Substitutions in a minibinder directed at GrpE

Target, protein GrpE from Bacillota: MIKEEEIKAETLAENEETPLAEAEMENGETTTAETIEETEKEDDATLNRLMRLQADFENFKKRSQKEKTEIYQYASENFATKLLPVMDNLERAEAALTDASEEAKSYVDGLEMVFKQLKDVLKEEGLEEIVCEGPFDANLHHGVAVGDDDEKEDQDIIDVFQKGYKFKGKVIRPAMVKVCSK

Starting binder, 69 residues: VSSRSTFRAQMISALRKLIRAAEALEERLEQDRGGHGFSDEDREALRRALRALKRAAEDAEFDLFDFDQ

Here is the predicted structure of the unmutated complex.
Amino acid sequence: MIKEEEIKAETLAENEETPLAEAEMENGETTTAETIEETEKEDDATLNRLMRLQADFENFKKRSQKEKTEIYQYASENFATKLLPVMDNLERAEAALTDASEEAKSYVDGLEMVFKQLKDVLKEEGLEEIVCEGPFDANLHHGVAVGDDDEKEDQDIIDVFQKGYKFKGKVIRPAMVKVCSK
Amino acid sequence: VSSRSTFRAQMISALRKLIRAAEALEERLEQDRGGHGFSDEDREALRRALRALKRAAEDAEFDLFDFDQ
């Protein structure tokens, strides 16, 4: 008398109580199989949502790493640009001593060592001095004076008034040069 | 060395060494220890260059520290 109600109740709830439905075989099997199939569909849907969420997270991580790399490169370029006054002032200090006595040179021995160390660290990171030998290139040089030199071709660089620099291939300051005009 | 934090640390260390060297040299110069080796004009030109160098290095060090914050 409870069998039909039991079948309805088992179909809805008794799936977890007792497995004795296998004694009924097709009814218990059908009820158990349908419940298992619904559980597997829900587990498959949950697994699919988890796999999709994991994929979305991995894509977010990749984008975040790319963005961090780009921010670091931009900040490093800006930082390298701010170091150019240090380089210029070191050259000015060295020039002031080139005309000084040999006794004055002892004042800069430690300075030159530290200066070389700074230059080596910057070069390792990608700071490069712009080459100012040969023809003028408007992408690399800024012509601030003109002259004539028999040993140079038209538009060759004659002299360098201020060094220019590249950082990781990008020009961060052009060199200020004197250009041959024939 | 391969780390970017290692590079930053090396650069800060070099800038600090440069600042200290410029300060020490400026102090020696003011004490007139090389009076026979320097004209007054050369001494003053060097002192101005060392002060400019120190200021530029301090600004660069500050920006490096602030960048990490």

The site is largely helical. The binder's first helix runs from target Tyr72, past a hydrophobic surface that includes Phe79, Leu83, Val114, Leu118 and Val121, to Tyr107. A loop leads into the second helix, which returns along target Leu97, Ala93, Asn89, Val86 and Lys82. Below, residues numbered up to 69 are the binder's, and higher numbers are the target's. All structures and binding outcomes here are computed, with no affinity measurement behind them.

1. G37K is predicted to be tolerated, and the starting design remains the parent sequence. In the binder's loop, Gly37 only grazes target Ser101 and Glu103, whereas the longer lysine lies against Glu103 and Tyr107. This added contact brings no evident benefit.

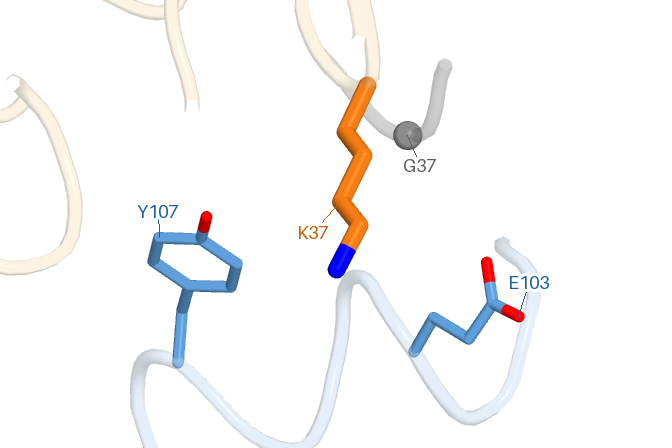
G37K near target Glu103 and Tyr107, with the old binder superposed on the new pose and, as in all close-ups, the old side chain gray, the new one orange and target residues blue. These views use one predicted model apiece and draw its polar contacts as dashes; some don't hold up in repeat predictions, and the text doesn't count them.

2. R33A leaves predicted affinity about level and is not retained. Neither arginine nor alanine at this loop position keeps a persistent contact with the target, which probably explains why the long, charged side chain is dispensable.

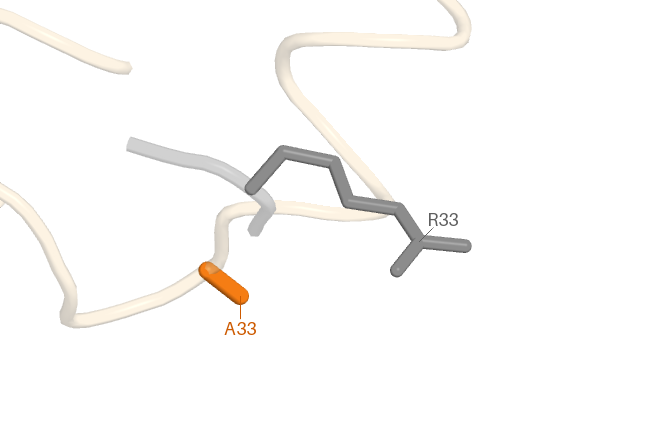
R33A, with the old binder superposed on the new pose and no target residue near enough to draw.

3. F7Y with M11N comes out behind in the prediction, and the parent sequence stands. In the parent's first helix, Phe7 rests against target Val121 and Glu125, and Met11 reaches Phe79, Leu83, Val121 and Leu122. The variant cannot be placed reliably, so its contacts are unknown. Bringing a hydroxyl and a short amide to this mostly nonpolar surface may be costly, but the round does not separate the two.

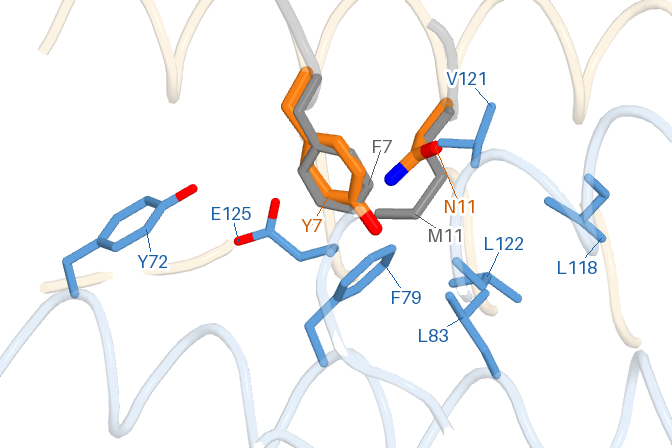
F7Y and M11N superposed on the parent's pose, near target Phe79, Leu83, Val121, Leu122 and Glu125.

4. For A21V, L64F and F67D together, the predicted effect is neutral, and none is kept. Ala21 contacts target Leu111, while valine only brushes Val114. Phe64 meets Phe79, as leucine does. Near the end of the second helix, Asp67 gives up the contact of Phe67 with Ala75. These positions may be permissive, or opposing effects may cancel.

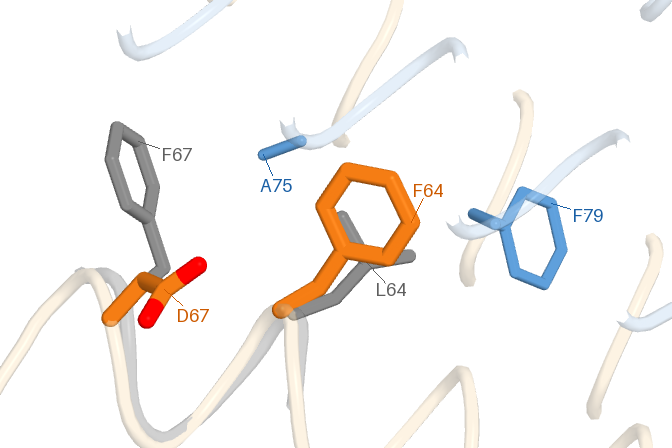
L64F and F67D near target Ala75 and Phe79, with the old binder superposed on the new pose.

5. With A14I and A56N, predicted affinity rises, and the variant becomes the parent sequence. Ile14, in the first helix, keeps alanine's contacts with target Gln117 and Leu118 and extends to Val121, plausibly filling space over this hydrophobic patch. In the second helix, Ala56 touches Pro85 and Val86, and Asn56 retains Val86 in this model. The contacts point toward the isoleucine, but neither substitution is tested alone.

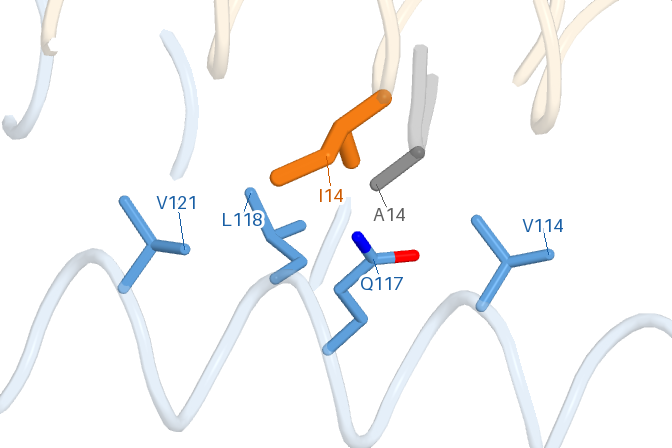
A14I beside target Val114, Gln117, Leu118 and Val121.

6. D42Q is predicted to be advantageous and is carried forward. Early in the second helix, Asp42 has only a glancing contact with target Ala96. Glutamine also approaches Asp99 and Ala100, though just as lightly. Such marginal contacts explain little; removing a negative charge near target Asp99 may be what helps.

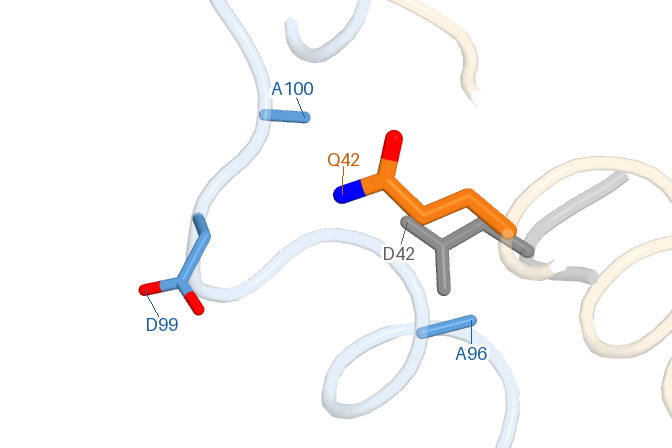
D42Q near target Ala96, Asp99 and Ala100.

7. L18Y with R28H is predicted to be severely damaging, and both are discarded. In the parent's first helix, Leu18 sits against target Leu90 and Val114, and Arg28 lies along Tyr107. The variant yields no trustworthy binding geometry. A large ring bearing a hydroxyl may fit poorly among aliphatic side chains, although the histidine could also be responsible.

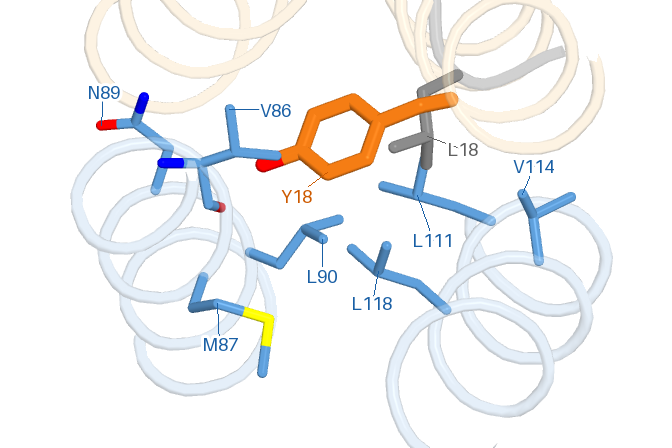
L18Y superposed on the parent's pose, among target Val86, Leu90, Leu111, Val114 and Leu118.

8. The predicted effect of D32L with L64I is positive, and both enter the parent sequence. In the loop, Leu32 replaces aspartate's hydrogen bond to target Tyr107 with nonpolar contact. Ile64 meets Phe79, as leucine does. Around that ring, binder Arg8 gains contact while Met11 and Ala60 lose it, and nearby Phe7 reaches Ser76. The β-branched isoleucine may reseat this end of the binder, but its share of the gain is unresolved.

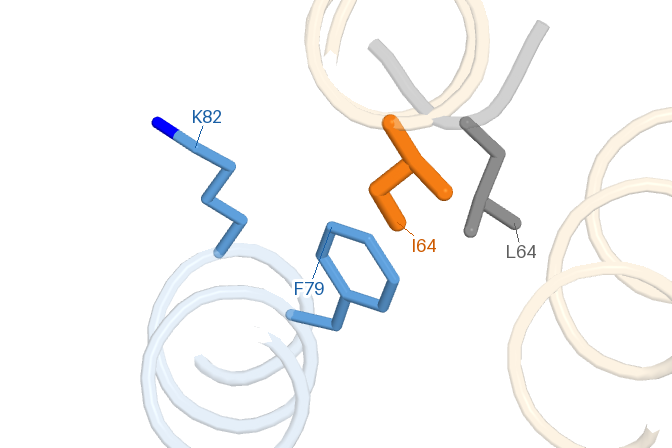
L64I near target Phe79 and Lys82.

9. Under L18I and F67N, predicted affinity falls sharply, so the parent sequence is unchanged. Ile18 keeps target Val114 but loses Leu90. Phe67, which in this parent covers Ile71, Ala75 and Phe79, gives way to an asparagine that merely skims Asn78. Both substitutions remove hydrophobic contact. Since the round 4 variant tolerates aspartate at 67, an aromatic ring there is not required in every setting.

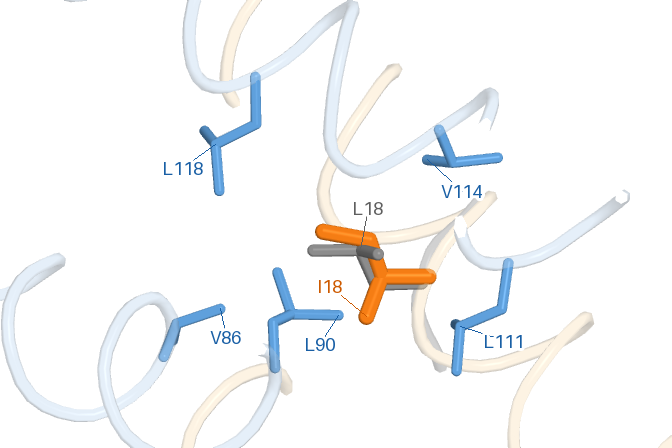
L18I among target Val86, Leu90, Leu111, Val114 and Leu118.

10. R4F, L32E and H36G jointly come out ahead in the prediction and define the next parent sequence. At the start of the first helix, Arg4 contacts target Tyr72 and Gln73, whereas phenylalanine lies among Tyr72, Ala75 and Phe79, a setting suited to an aromatic ring. Glu32 restores a hydrogen bond to Tyr107. His36 has no lasting target contact, but Gly36 forms a main-chain hydrogen bond with the backbone of Ala104, perhaps because glycine allows the loop more conformations. Any of the three could contribute.

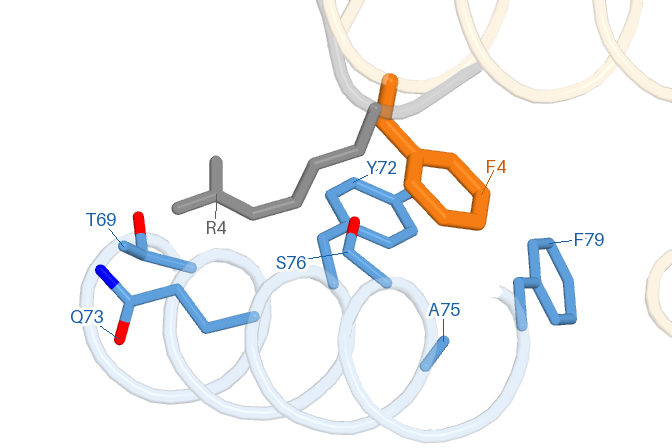
R4F near target Tyr72, Gln73, Ala75 and Phe79.

11. V1P with T6R makes no appreciable difference in the prediction and is set aside. Pro1 gains a contact with target Tyr72 that valine lacks, while neither threonine nor arginine at position 6 engages the target consistently. The extra contact at the chain's tip apparently counts for little.

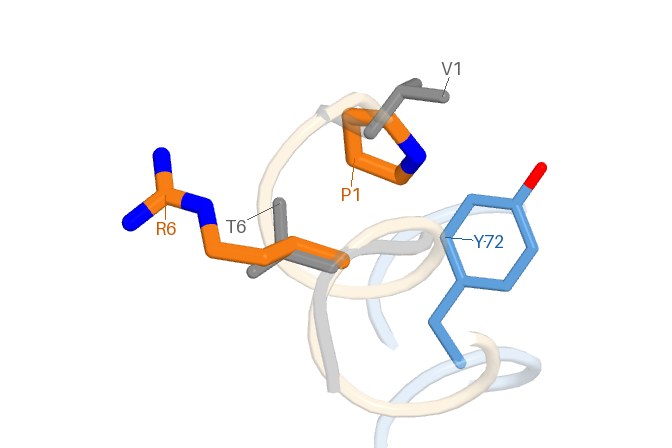
V1P and T6R, with target Tyr72.

12. L18I alone has a negative predicted effect, and leucine stays. As in round 9, isoleucine retains target Val114 and loses Leu90. Binder Gly36 also loses its hydrogen bond to Ala104, and Leu46 its contact with Val108; new hydrogen bonds from Lys17 to Gln117 and Arg28 to Ser106 do not compensate. Because the two side chains are isomers, shape is the likely cause, with leucine's more distant branch spanning the site better.

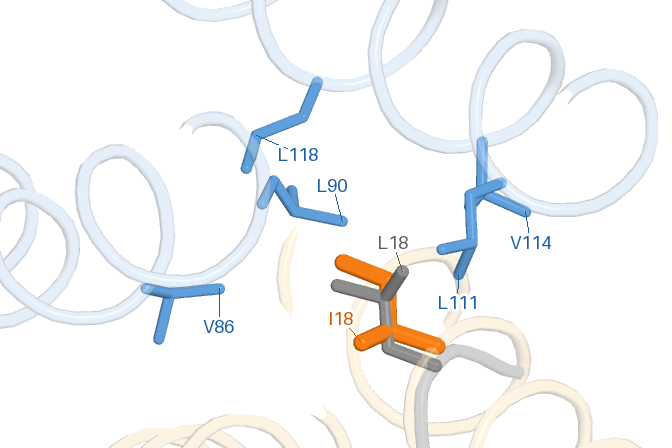
L18I as a single substitution, among target Val86, Leu90, Leu111, Val114 and Leu118.

13. Q10R, L25T and F38P are predicted to be tolerated as a set, and the parent sequence is retained. Arg10 keeps glutamine's contact with target Val121 and adds a salt bridge to Glu124. Thr25 stays against Tyr107, like leucine, and hydrogen-bonds to its backbone. Pro38 meets the same residues as phenylalanine: Leu97, Ala104 and Tyr107. The new polar interactions may only repay the loss of bound water and hydrophobic bulk.

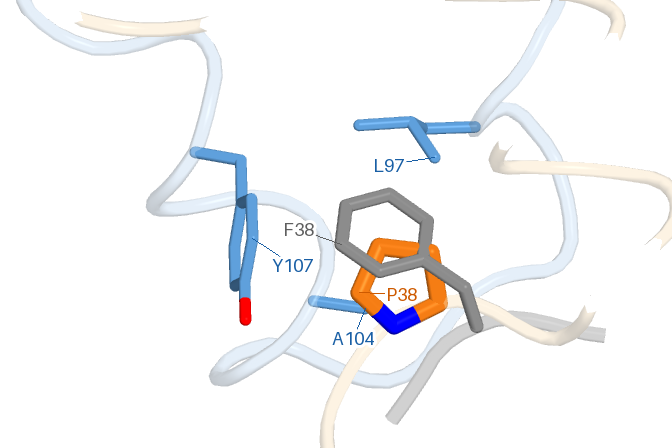
F38P against target Leu97, Ala104 and Tyr107.

14. With Q69L, predicted affinity holds steady, and the substitution is not adopted. The terminal glutamine makes no sustained contact, while leucine reaches target Ile71. A chain end may be too mobile for such a contact to matter.

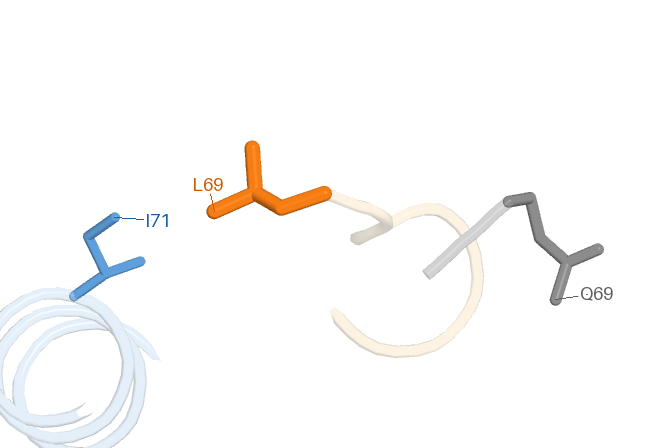
Q69L near target Ile71, with the old binder superposed on the new pose.

15. R28H with I64L comes out far behind in the prediction and is dropped. His28 keeps arginine's contact with target Tyr107 and adds Glu103 and Ala104. Leu64 still touches Phe79, but the contacts of Phe7 with Ser76 and Arg8 with Phe79, both gained in round 8, disappear, as does that of Leu15 with Val86. His28 also features in the large predicted loss of round 7, yet it is never isolated, and the reversion at 64 may share the responsibility.

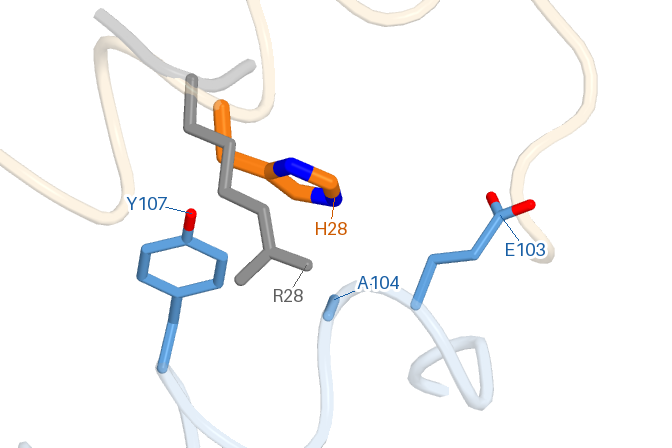
R28H near target Glu103, Ala104 and Tyr107.

16. F7V is predicted to be damaging, and phenylalanine is kept. In this parent, Phe7 spans target Ser76, Phe79, Val121, Leu122 and Glu125, whereas valine reaches only Glu125. Binder Gln10 also loses Val121, and Met11 loses Leu118. Valine is probably too small to bridge these target helices, so hydrophobicity alone seems insufficient.

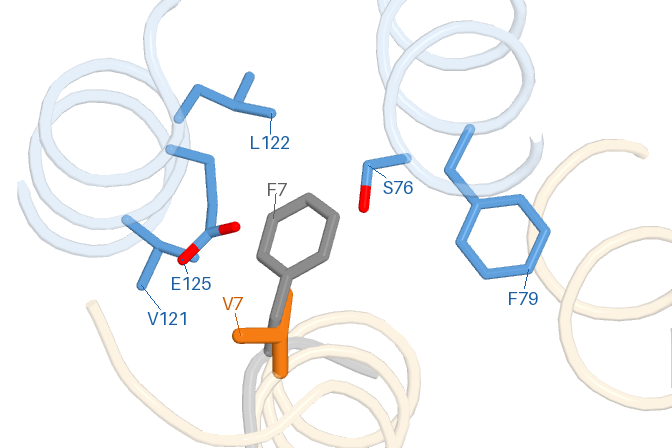
F7V near target Ser76, Phe79, Val121, Leu122 and Glu125.

The best design overall is that of round 10, which has a confidently modelled interface and comes out far ahead of the start in the prediction. It carries R4F, A14I, D32E, H36G, D42Q, A56N and L64I.

Final sequence: VSSFSTFRAQMISILRKLIRAAEALEERLEQERGGGGFSDEQREALRRALRALKRNAEDAEFDIFDFDQ

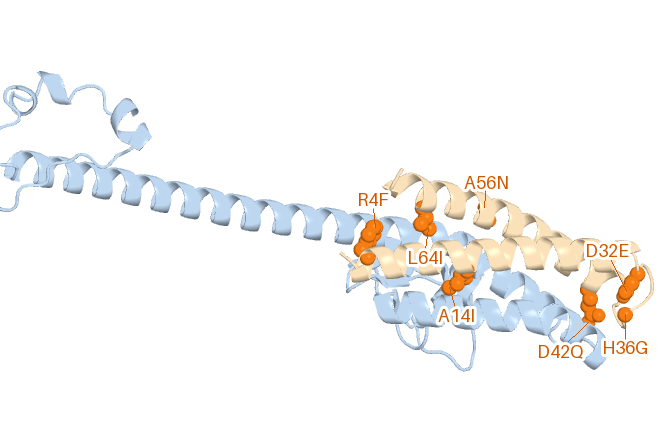
The whole final complex, with the target pale blue, the binder pale orange and side chains that differ from the start as orange spheres.

Against this target, the predictions favor a well-fitted hydrophobic face on the binder's first helix. The clearest preferences are a large nonpolar ring at position 7, between target Phe79 and Val121, and leucine at 18, bridging Leu90 and Val114. Met11 is part of the same face. Phe4 and Ile14 extend it and Ile64 supports it from the second helix, although each arrives alongside other substitutions. On that helix, Leu46 and Leu53 supply further nonpolar contact and Asp63 pairs with target Lys82, but these are never varied.

At the margins, the predictions favor neutral glutamine over aspartate at 42. The best design also surrounds target Tyr107 with Leu25, Arg28, Leu29, Glu32 and Phe38, and hydrogen-bonds through Gly36 to Ala104 and Asn56 to Asn89. The predictions argue against valine at 7 and isoleucine at 18, and, with less certainty about the individual cause, against the pairs F7Y with M11N, L18Y with R28H, L18I with F67N, and R28H with I64L. Added contacts at the chain ends or at loop position 37 bring no predicted gain.